# Side-chain changes in a minibinder against lactam utilization protein lamB

The target is lactam utilization protein lamB from Agaricomycotina, or possibly one domain of it: MITAPTAPSFPRVSLNCDMGEGYYRWRLGPDEQLFPLIEYANIACGLHAGDHATMLRMVRLAKQHNVGIGAHPGLDDIKGFGRRKLDVTAEEVYSLALYQLGALKAMVDAEGAVMSHVKPHGMLYFILRDSEELCRAFMKAHKSLTGNGEPLPYLGIAGSNHEKVCAEMGVPFVPEVFVDIDYDPKGNLLGVPQSNPCTTEGIKAKVTSLLTTLSTTDKEGNKLKLPGTERHYTICLHSDMPTALQNVTAARAAIDEWKRAGGK

The starting design is a 75-residue minibinder: HNDDDDYDEYRYRFETFDDLKDFLDELFDGVAEYDIEEEYYVYFLFFRDKDGADNLLFVMRYAGGYYVRVLFERR

Predicted starting complex, target first:
């Protein structure tokens, strides 16, 4: 497998959160409180969550807090929050990606900001992990966002079809790891329905372990090394978790503590 | 005013689908219908209560049961 281009603008370790996953007057996560604690925001693009007004507000908040602005495209499945398994074709993946990425890019451009990355939401993220064909369809839309320029970084699972397709198509890749959902004993990322409820204390321990030993624990509590943590990588925390603010606060504290102790 | 608290949020946990359904039956009695099934992993329902407020139900399934968030519009 050839390696994907690096994304040199990303720091050694960063936090990212899904943002603007509300709709209409509804705020599903504590977006405003999360912005000071993260480096990168994945802004919902109006299919699984978010709408035109919420998206614009998130872009403005991210700009205000100097947070990287990324697209968080999902399946056309608001009732299932983009987390139900749905059959989609390559053409459908291409069009839903182009629609969502284009909409956010237009808002970012209108606000005088720049997009920093793309990270798919929910079941779409797993569909692209499991199908090279669908992942290529997504990346075709992704690359069109910058025309003949450099494609934006894609946040994904190191060693998976995400990285393989990024490498084949020249898309910069950033390894992403999770601390608020589980990995199985073989190191496969599990979705929310298959994961145990997280605890804030467990999240802090997992972040500390990733930073100091390049390892985490699987769903059964056994030590697990994750690919990509030896590189510049990003840690995702979900804003829709019951303790989302406490979780992100704990993760930030672990990173700050590691930095104060000389971590680089 | 109108910061990040346009609604009140309540959180619940249920170990079984039957307990979840008992809660939803009480919540929606005379107010709304729901169609959640045990195999659903996520469920998202907008509903209007008897006072005309617009509310949101959000259900997530975990390996150990169901987490529920109900957001009630402040009037």
């Amino acid at each position: 497998m050839i390696t994907a281009p690096t994304a040199p603008s990303f720091p050694r370790v960063s936090l990212n959160c899904d943002m603007g996953e509300g709709y209409y007057r509804w705020r599903l996560g504590p977006d405003e409180q999360l912005f000071p604690l993260i480096e990168y925001a994945n802004i919902a693009c109006g299919l699984h969550a978010g709408d035109h007004a919420t998206m614009l507000r998130m872009v403005r908040l991210a700009k205000q807090h100097n947070v990287g602005i990324g697209a968080h495209p999902g399946l056309d499945d608001i009732k299932g929050f983009g987390r139900r398994k749905l059959d989609v074709t390559a053409e459908e993946v291409y069009s839903l990606a182009l629609y969502q990425l284009g909409a956010l890019k237009a808002m970012v451009d209108a606000e005088g900001a720049v997009m920093s990355h793309v990270k798919p939401h929910g079941m779409l993220y797993f569909i692209l992990r499991d199908s090279e064909e669908l992942c290529r369809a997504f990346m075709k839309a992704h690359k069109s966002l910058t025309g003949n320029g450099e494609p934006l970084p894609y946040l994904g699972i190191a060693g998976s079809n995400h990285e393989k397709v990024c490498a084949e198509m020249g898309v910069p890749f950033v390894p992403e790891v999770f601390v608020d959902i589980d990995y199985d004993p073989k190191g496969n990322l599990l979705g929310v329905p298959q994961s145990n409820p997280c605890t804030t204390e467990g999240i802090k321990a997992k972040v500390t372990s990733l930073l100091t030993t390049l390892s985490t624990t699987d769903k059964e509590g056994n030590k697990l090394k994750l690919p990509g943590t030896e590189r510049h990588y990003t840690i995702c925390l979900h804003s829709d978790m019951p303790t989302a603010l406490q979780n992100v606060t704990a993760a930030r504290a672990a990173i700050d503590e590691w930095k104060r102790a000389g971590g680089k | 005013h109108n910061d990040d608290d346009d609604y009140d949020e309540y959180r619940y946990r249920f170990e079984t689908f039957d307990d979840l359904k008992d809660f939803l039956d009480e919540l929606f009695d005379g107010v709304a219908e729901y169609d959640i099934e045990e195999e659903y992993y996520v469920y998202f329902l907008f509903f209007r209560d008897k006072d005309g407020a617009d509310n949101l139900l959000f259900v997530m399934r975990y390996a150990g049961g169901y987490y529920v968030r109900v957001l009630f519009e402040r009037r």

The site consists mostly of target loops. One displays Tyr23, Arg25, Trp26, Arg27 and Leu28, and another runs from Ile78 to Arg84, mixing greasy and positively charged side chains. A helical stretch at Val192 to Gln194, along with Pro197 and Asp240 to Pro242, completes the surface. The binder meets it with four strands and their loops. All structures and outcomes here come from computation rather than measurement.

1. Does the Asp4→Tyr + Asp54→Val variant lose predicted affinity for the target? Yes, affinity is lost, and the start remains the running best. Binder Asp4, in a loop, grazes target Arg27, while Asp54 on strand 3 brushes target Tyr24, Arg25 and Trp26. Removing negative charges near arginines may be costly, but the variant cannot be placed reliably, and neither change is tested alone.

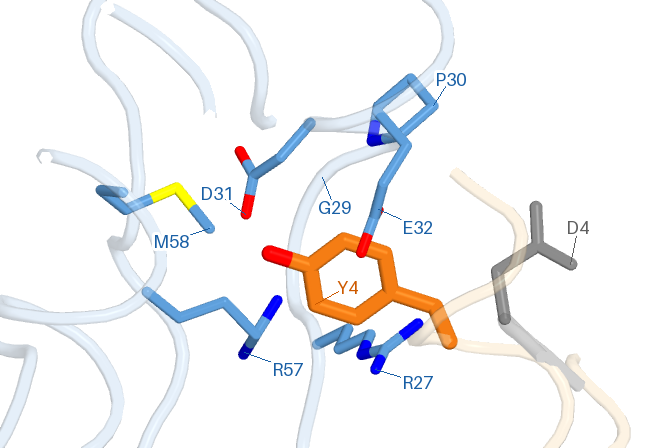
Asp4→Tyr, with the variant laid onto the earlier pose, shows the old side chain in gray, the new in orange, and target residues including Arg27, Asp31 and Arg57 in blue. Throughout, dashed lines are the polar contacts of just the one model drawn; a bond that most other predictions lack is treated as absent in the text.

2. Would Ala63→Asn be a gain or a loss for predicted binding? Neither one, so alanine stays. This binder loop residue gives up backbone hydrogen bonds with target Pro193 and Ser195 and rests against Pro197 instead. Elsewhere, binder Asp6 gains a salt bridge to target Arg25 as binder Arg11 loses a hydrogen bond, so the exchanges may cancel.

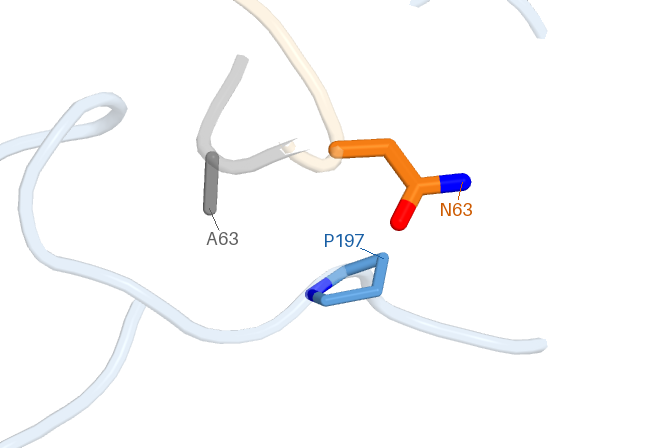
Ala63→Asn beside target Pro197, with the old binder laid onto the new pose.

3. Is the Phe44→Ile variant an improvement over the running best in modelled binding? Yes, a large one, and it is carried forward. On strand 2, phenylalanine touches target Leu28 and Lys79. Isoleucine nestles among target Tyr23, Ile78, Lys79 and Phe81, keeping the backbone hydrogen bond with Lys79. Binder Asp35 and Tyr40 also settle against that lysine, suggesting that the compact, branched side chain lets the surfaces fit more closely.

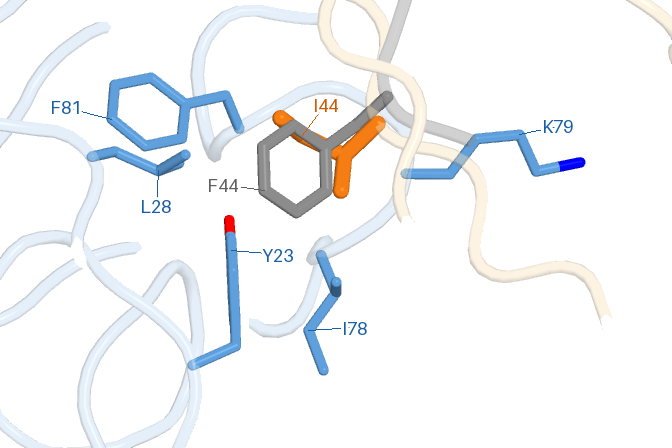
Phe44→Ile among target Tyr23, Leu28, Ile78, Lys79 and Phe81.

4. True or false: the Tyr67→Phe variant is predicted to bind less tightly than the running best. False; binding is roughly equal, and tyrosine stays. Either ring on binder strand 4 lies against target Pro242, so the hydroxyl seems to add little.

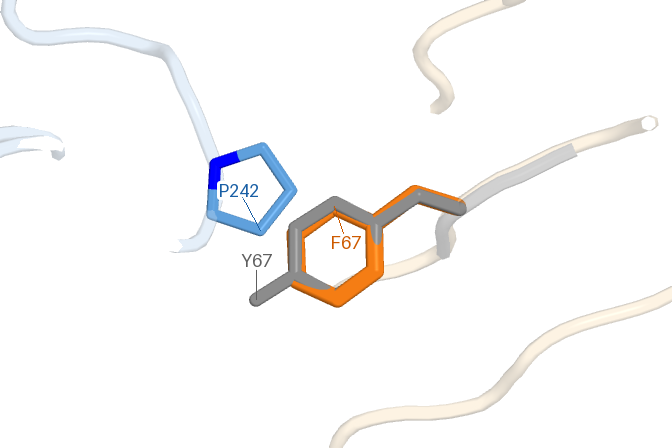
Tyr67→Phe beside target Pro242.

5. Does the Ile44→Phe + Leu71→Met variant lose affinity? Yes, a loss is predicted, and the pair is dropped. Binder position 44 loses contact with target Phe81, while position 71 on strand 4 touches target Trp26 with either side chain. Step 3 makes the returning phenylalanine the likelier cause, though this pair cannot reveal methionine's own effect.

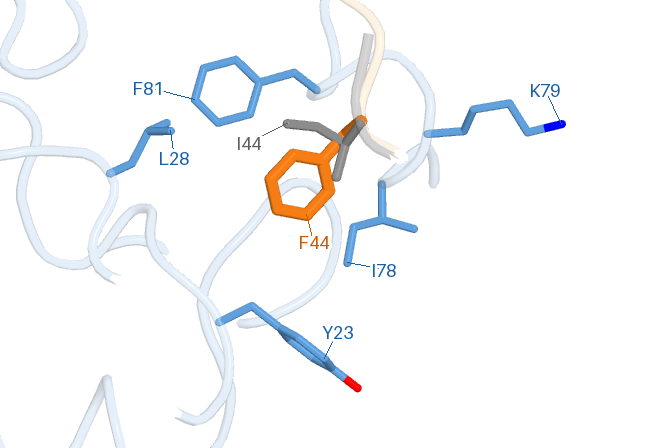
Ile44→Phe among target Tyr23, Leu28, Ile78, Lys79 and Phe81.

6. Would Phe72→Arg be a gain or a loss for computed binding? A gain, and it joins Ile44 in the running best. On strand 4, phenylalanine has no lasting contact with the target, and arginine only skims target Trp26. The contacts do not explain this improvement.

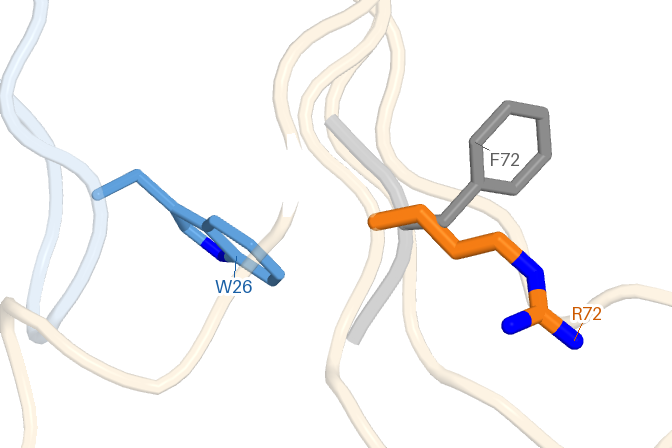
Phe72→Arg near target Trp26.

7. Is the Asn2→Gln variant expected to bind better than the running best? No, it's on par and is not kept. The binder's loop asparagine just reaches target Arg27, and the longer glutamine finds no regular partner. Little seems to depend on this contact.

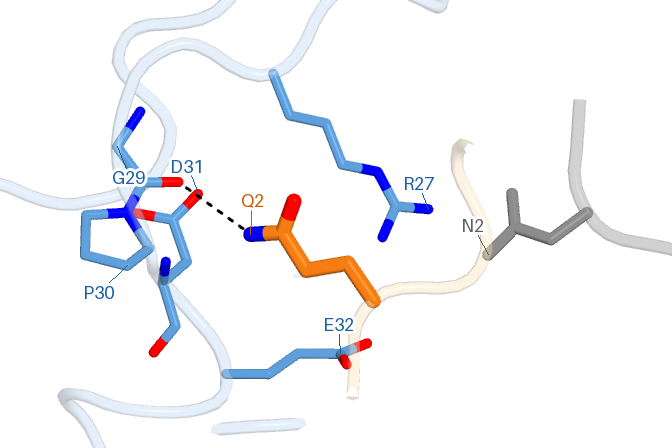
Asn2→Gln near target Arg27 and Gly29 to Glu32, with the old binder laid onto the new pose.

8. True or false: the Arg13→Leu + Arg61→Tyr variant binds less tightly than the running best. False; predicted binding is roughly equal, and both arginines stay. Position 13 on strand 1 loses a faint touch on target Pro242, while position 61 on strand 3 keeps its contact with target Pro193. Binder Tyr62 gains packing against target Val192 and Pro197, perhaps offsetting what binder Ile44 loses at target Ile78 and Lys79.

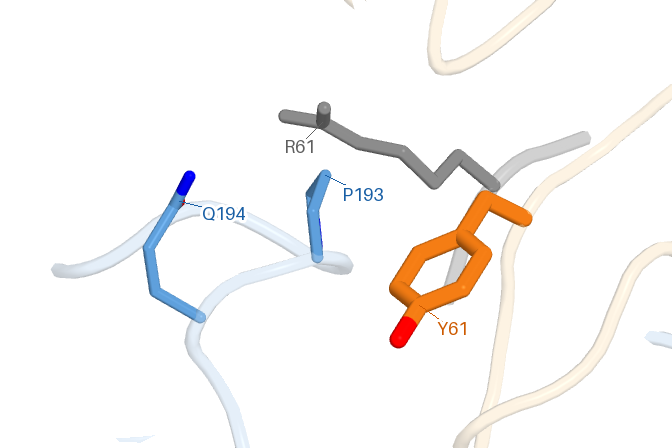
Arg61→Tyr beside target Pro193 and Gln194.

9. Does the Leu71→Glu variant lose predicted affinity? Yes, a great deal, so leucine stays. Glutamate still lies against target Trp26 and even adds a hydrogen bond to it from the binder backbone. However, binder Tyr7 and Tyr41 lose hydrogen bonds to target Arg27 and Gln194, respectively. A plausible cost is that a carboxylate, which prefers water, replaces a hydrocarbon against the tryptophan.

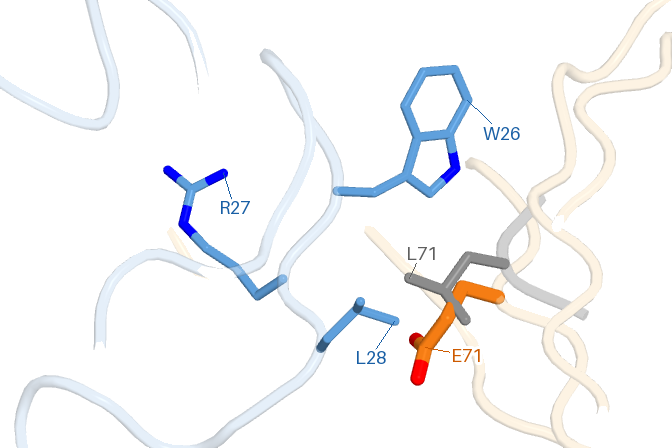
Leu71→Glu beside target Trp26, Arg27 and Leu28.

10. Would Asp54→Glu + Phe58→Trp be a gain or a loss for modelled binding? Neither one, and the pair is set aside. Both acids at position 54 touch target Trp26. Also on strand 3, the larger ring at 58 reaches beyond target Leu28 to Phe81 and Asp240. Binder Tyr41, Ile44 and Met60 lose some packing, which may cancel the benefit.

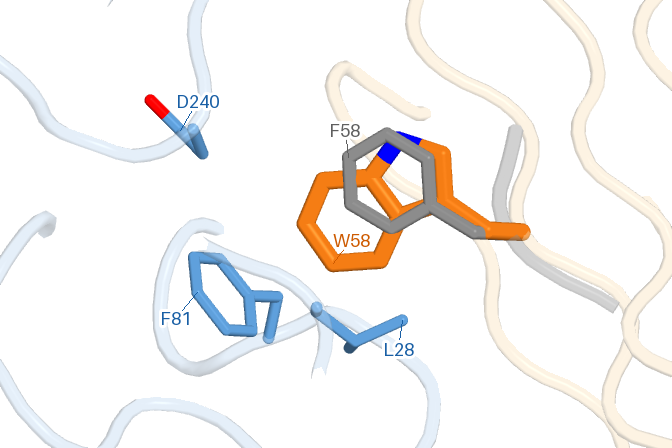
Phe58→Trp among target Leu28, Phe81 and Asp240.

11. Is the Phe58→Val variant an improvement in predicted binding? No, it's on par, and phenylalanine stays. Valine still reaches target Leu28, although binder Leu56 and Met60 slip off target Tyr23 and Pro242, respectively. Together with step 10, this suggests that position 58 accepts nonpolar side chains of very different sizes.

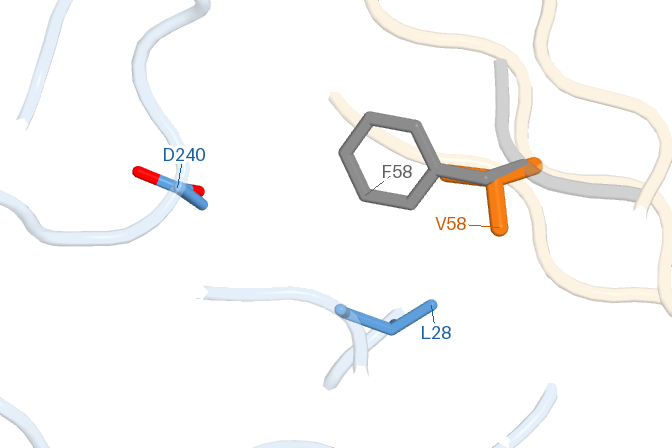
Phe58→Val near target Leu28 and Asp240.

12. True or false: the Asp4→Asn + Leu71→Pro variant is computed to bind less tightly than the running best. True, far less tightly, and it is discarded. Position 4 makes no consistent target contact before or after, and proline, like leucine, touches target Trp26. Proline lacks a backbone NH and tends to distort strands, making it the likelier culprit, though the two changes are not separated.

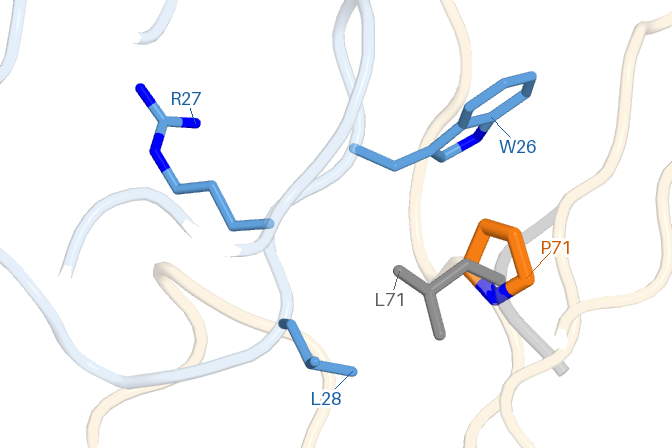
Leu71→Pro beside target Trp26, Arg27 and Leu28.

13. Does the Tyr7→Glu variant lose affinity? No, predicted affinity is preserved, though the change is not adopted. On strand 1, tyrosine leans on target Trp26 and hydrogen-bonds to the backbone of target Arg27. Glutamate keeps neither interaction, so even convincing contacts can apparently be dispensable.

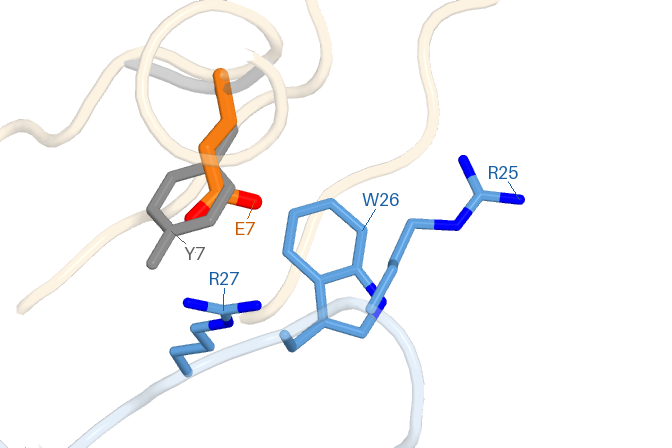
Tyr7→Glu near target Arg25, Trp26 and Arg27.

14. Would Met60→Ile be a gain or a loss for predicted binding? A large loss, so methionine stays. From strand 3 it reaches target Pro242, whereas isoleucine meets target Val192 instead. Both are hydrophobic, which points to shape: a long, flexible chain may fit where one branched near the backbone cannot.

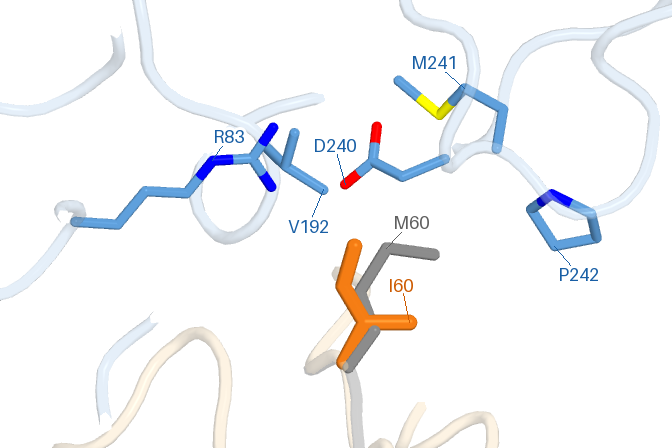
Met60→Ile among target Arg83, Val192, Asp240, Met241 and Pro242.

15. Is the Tyr41→Glu + Leu71→Met variant an improvement over the running best? Yes, modelled binding improves, and both changes are carried forward. Binder loop position 41 loses its hydrogen bond to target Gln194 but stays against Arg83 and Pro193, where a negative charge may complement the arginine. Met71 keeps a nonpolar contact with target Trp26 and adds a hydrogen bond from its own backbone, though step 9 shows that such a bond is no guarantee. Binder Arg69 also gains a hydrogen bond to the backbone of target Arg27. Neither change can take the credit alone.

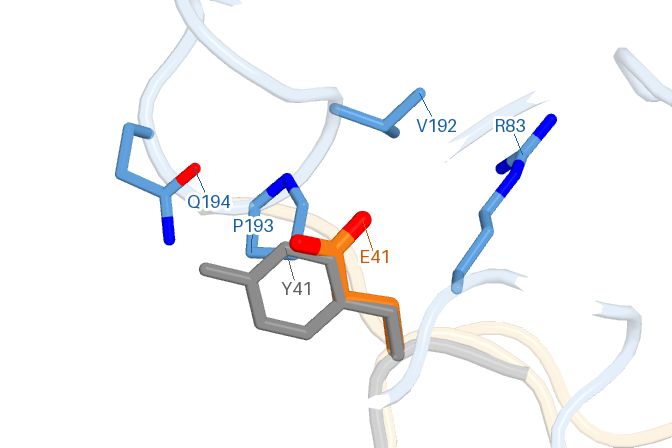
Tyr41→Glu among target Arg83, Val192, Pro193 and Gln194.

16. True or false: Ala63→Asn, made on this new running best, weakens predicted binding. False; binding is roughly equal, and alanine stays. This time both residues touch target Pro197, and an added contact between binder Met60 and target Asp240 brings no clear benefit.

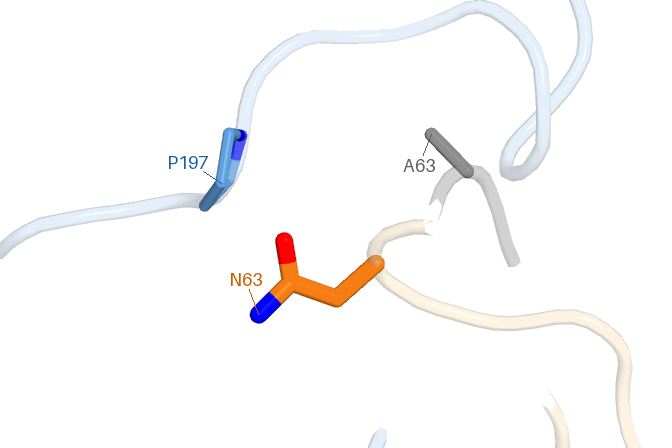
Ala63→Asn next to target Pro197, with the old binder laid onto the new pose.

The best design overall, predicted to bind far better than the start, carries Tyr41→Glu + Phe44→Ile + Leu71→Met + Phe72→Arg: HNDDDDYDEYRYRFETFDDLKDFLDELFDGVAEYDIEEEYEVYILFFRDKDGADNLLFVMRYAGGYYVRVMRERR

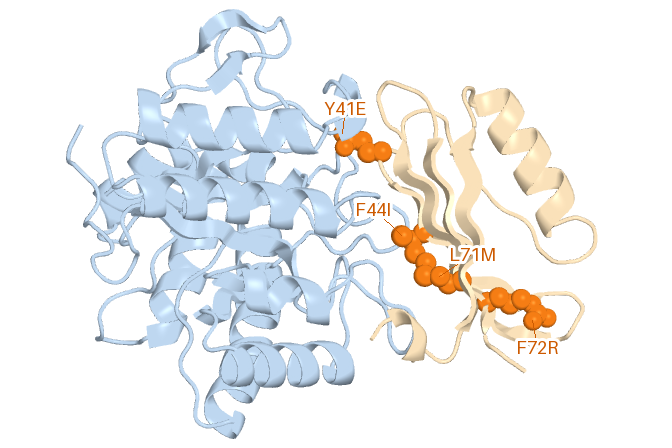
The whole final complex, with the target pale blue, the binder pale orange, and side chains that differ from the start as orange spheres.

What, then, does this target want from a binder? The predictions favor well-shaped nonpolar side chains at three binder positions: isoleucine at 44 against target Tyr23, Ile78, Lys79 and Phe81, methionine at 60 against target Met241 and Pro242, and methionine or leucine at 71 against target Trp26. They also favor Glu41 near target Arg83, at least when paired with Met71, and Arg72, for reasons that remain unclear.

In the final model, binder Phe46 and Leu56 cover target Tyr23 and Trp26. Binder Asp6 and Glu73 form salt bridges with target Arg25, as binder Asp35 does with target Lys79, although no step tests these binder positions. Positions 2, 7, 58, 63 and 67 tolerate the replacements tried.

The predictions argue against phenylalanine at 44, isoleucine at 60, and glutamate or, probably, proline at 71. They also disfavor Tyr4 and Val54 together in place of the two aspartates.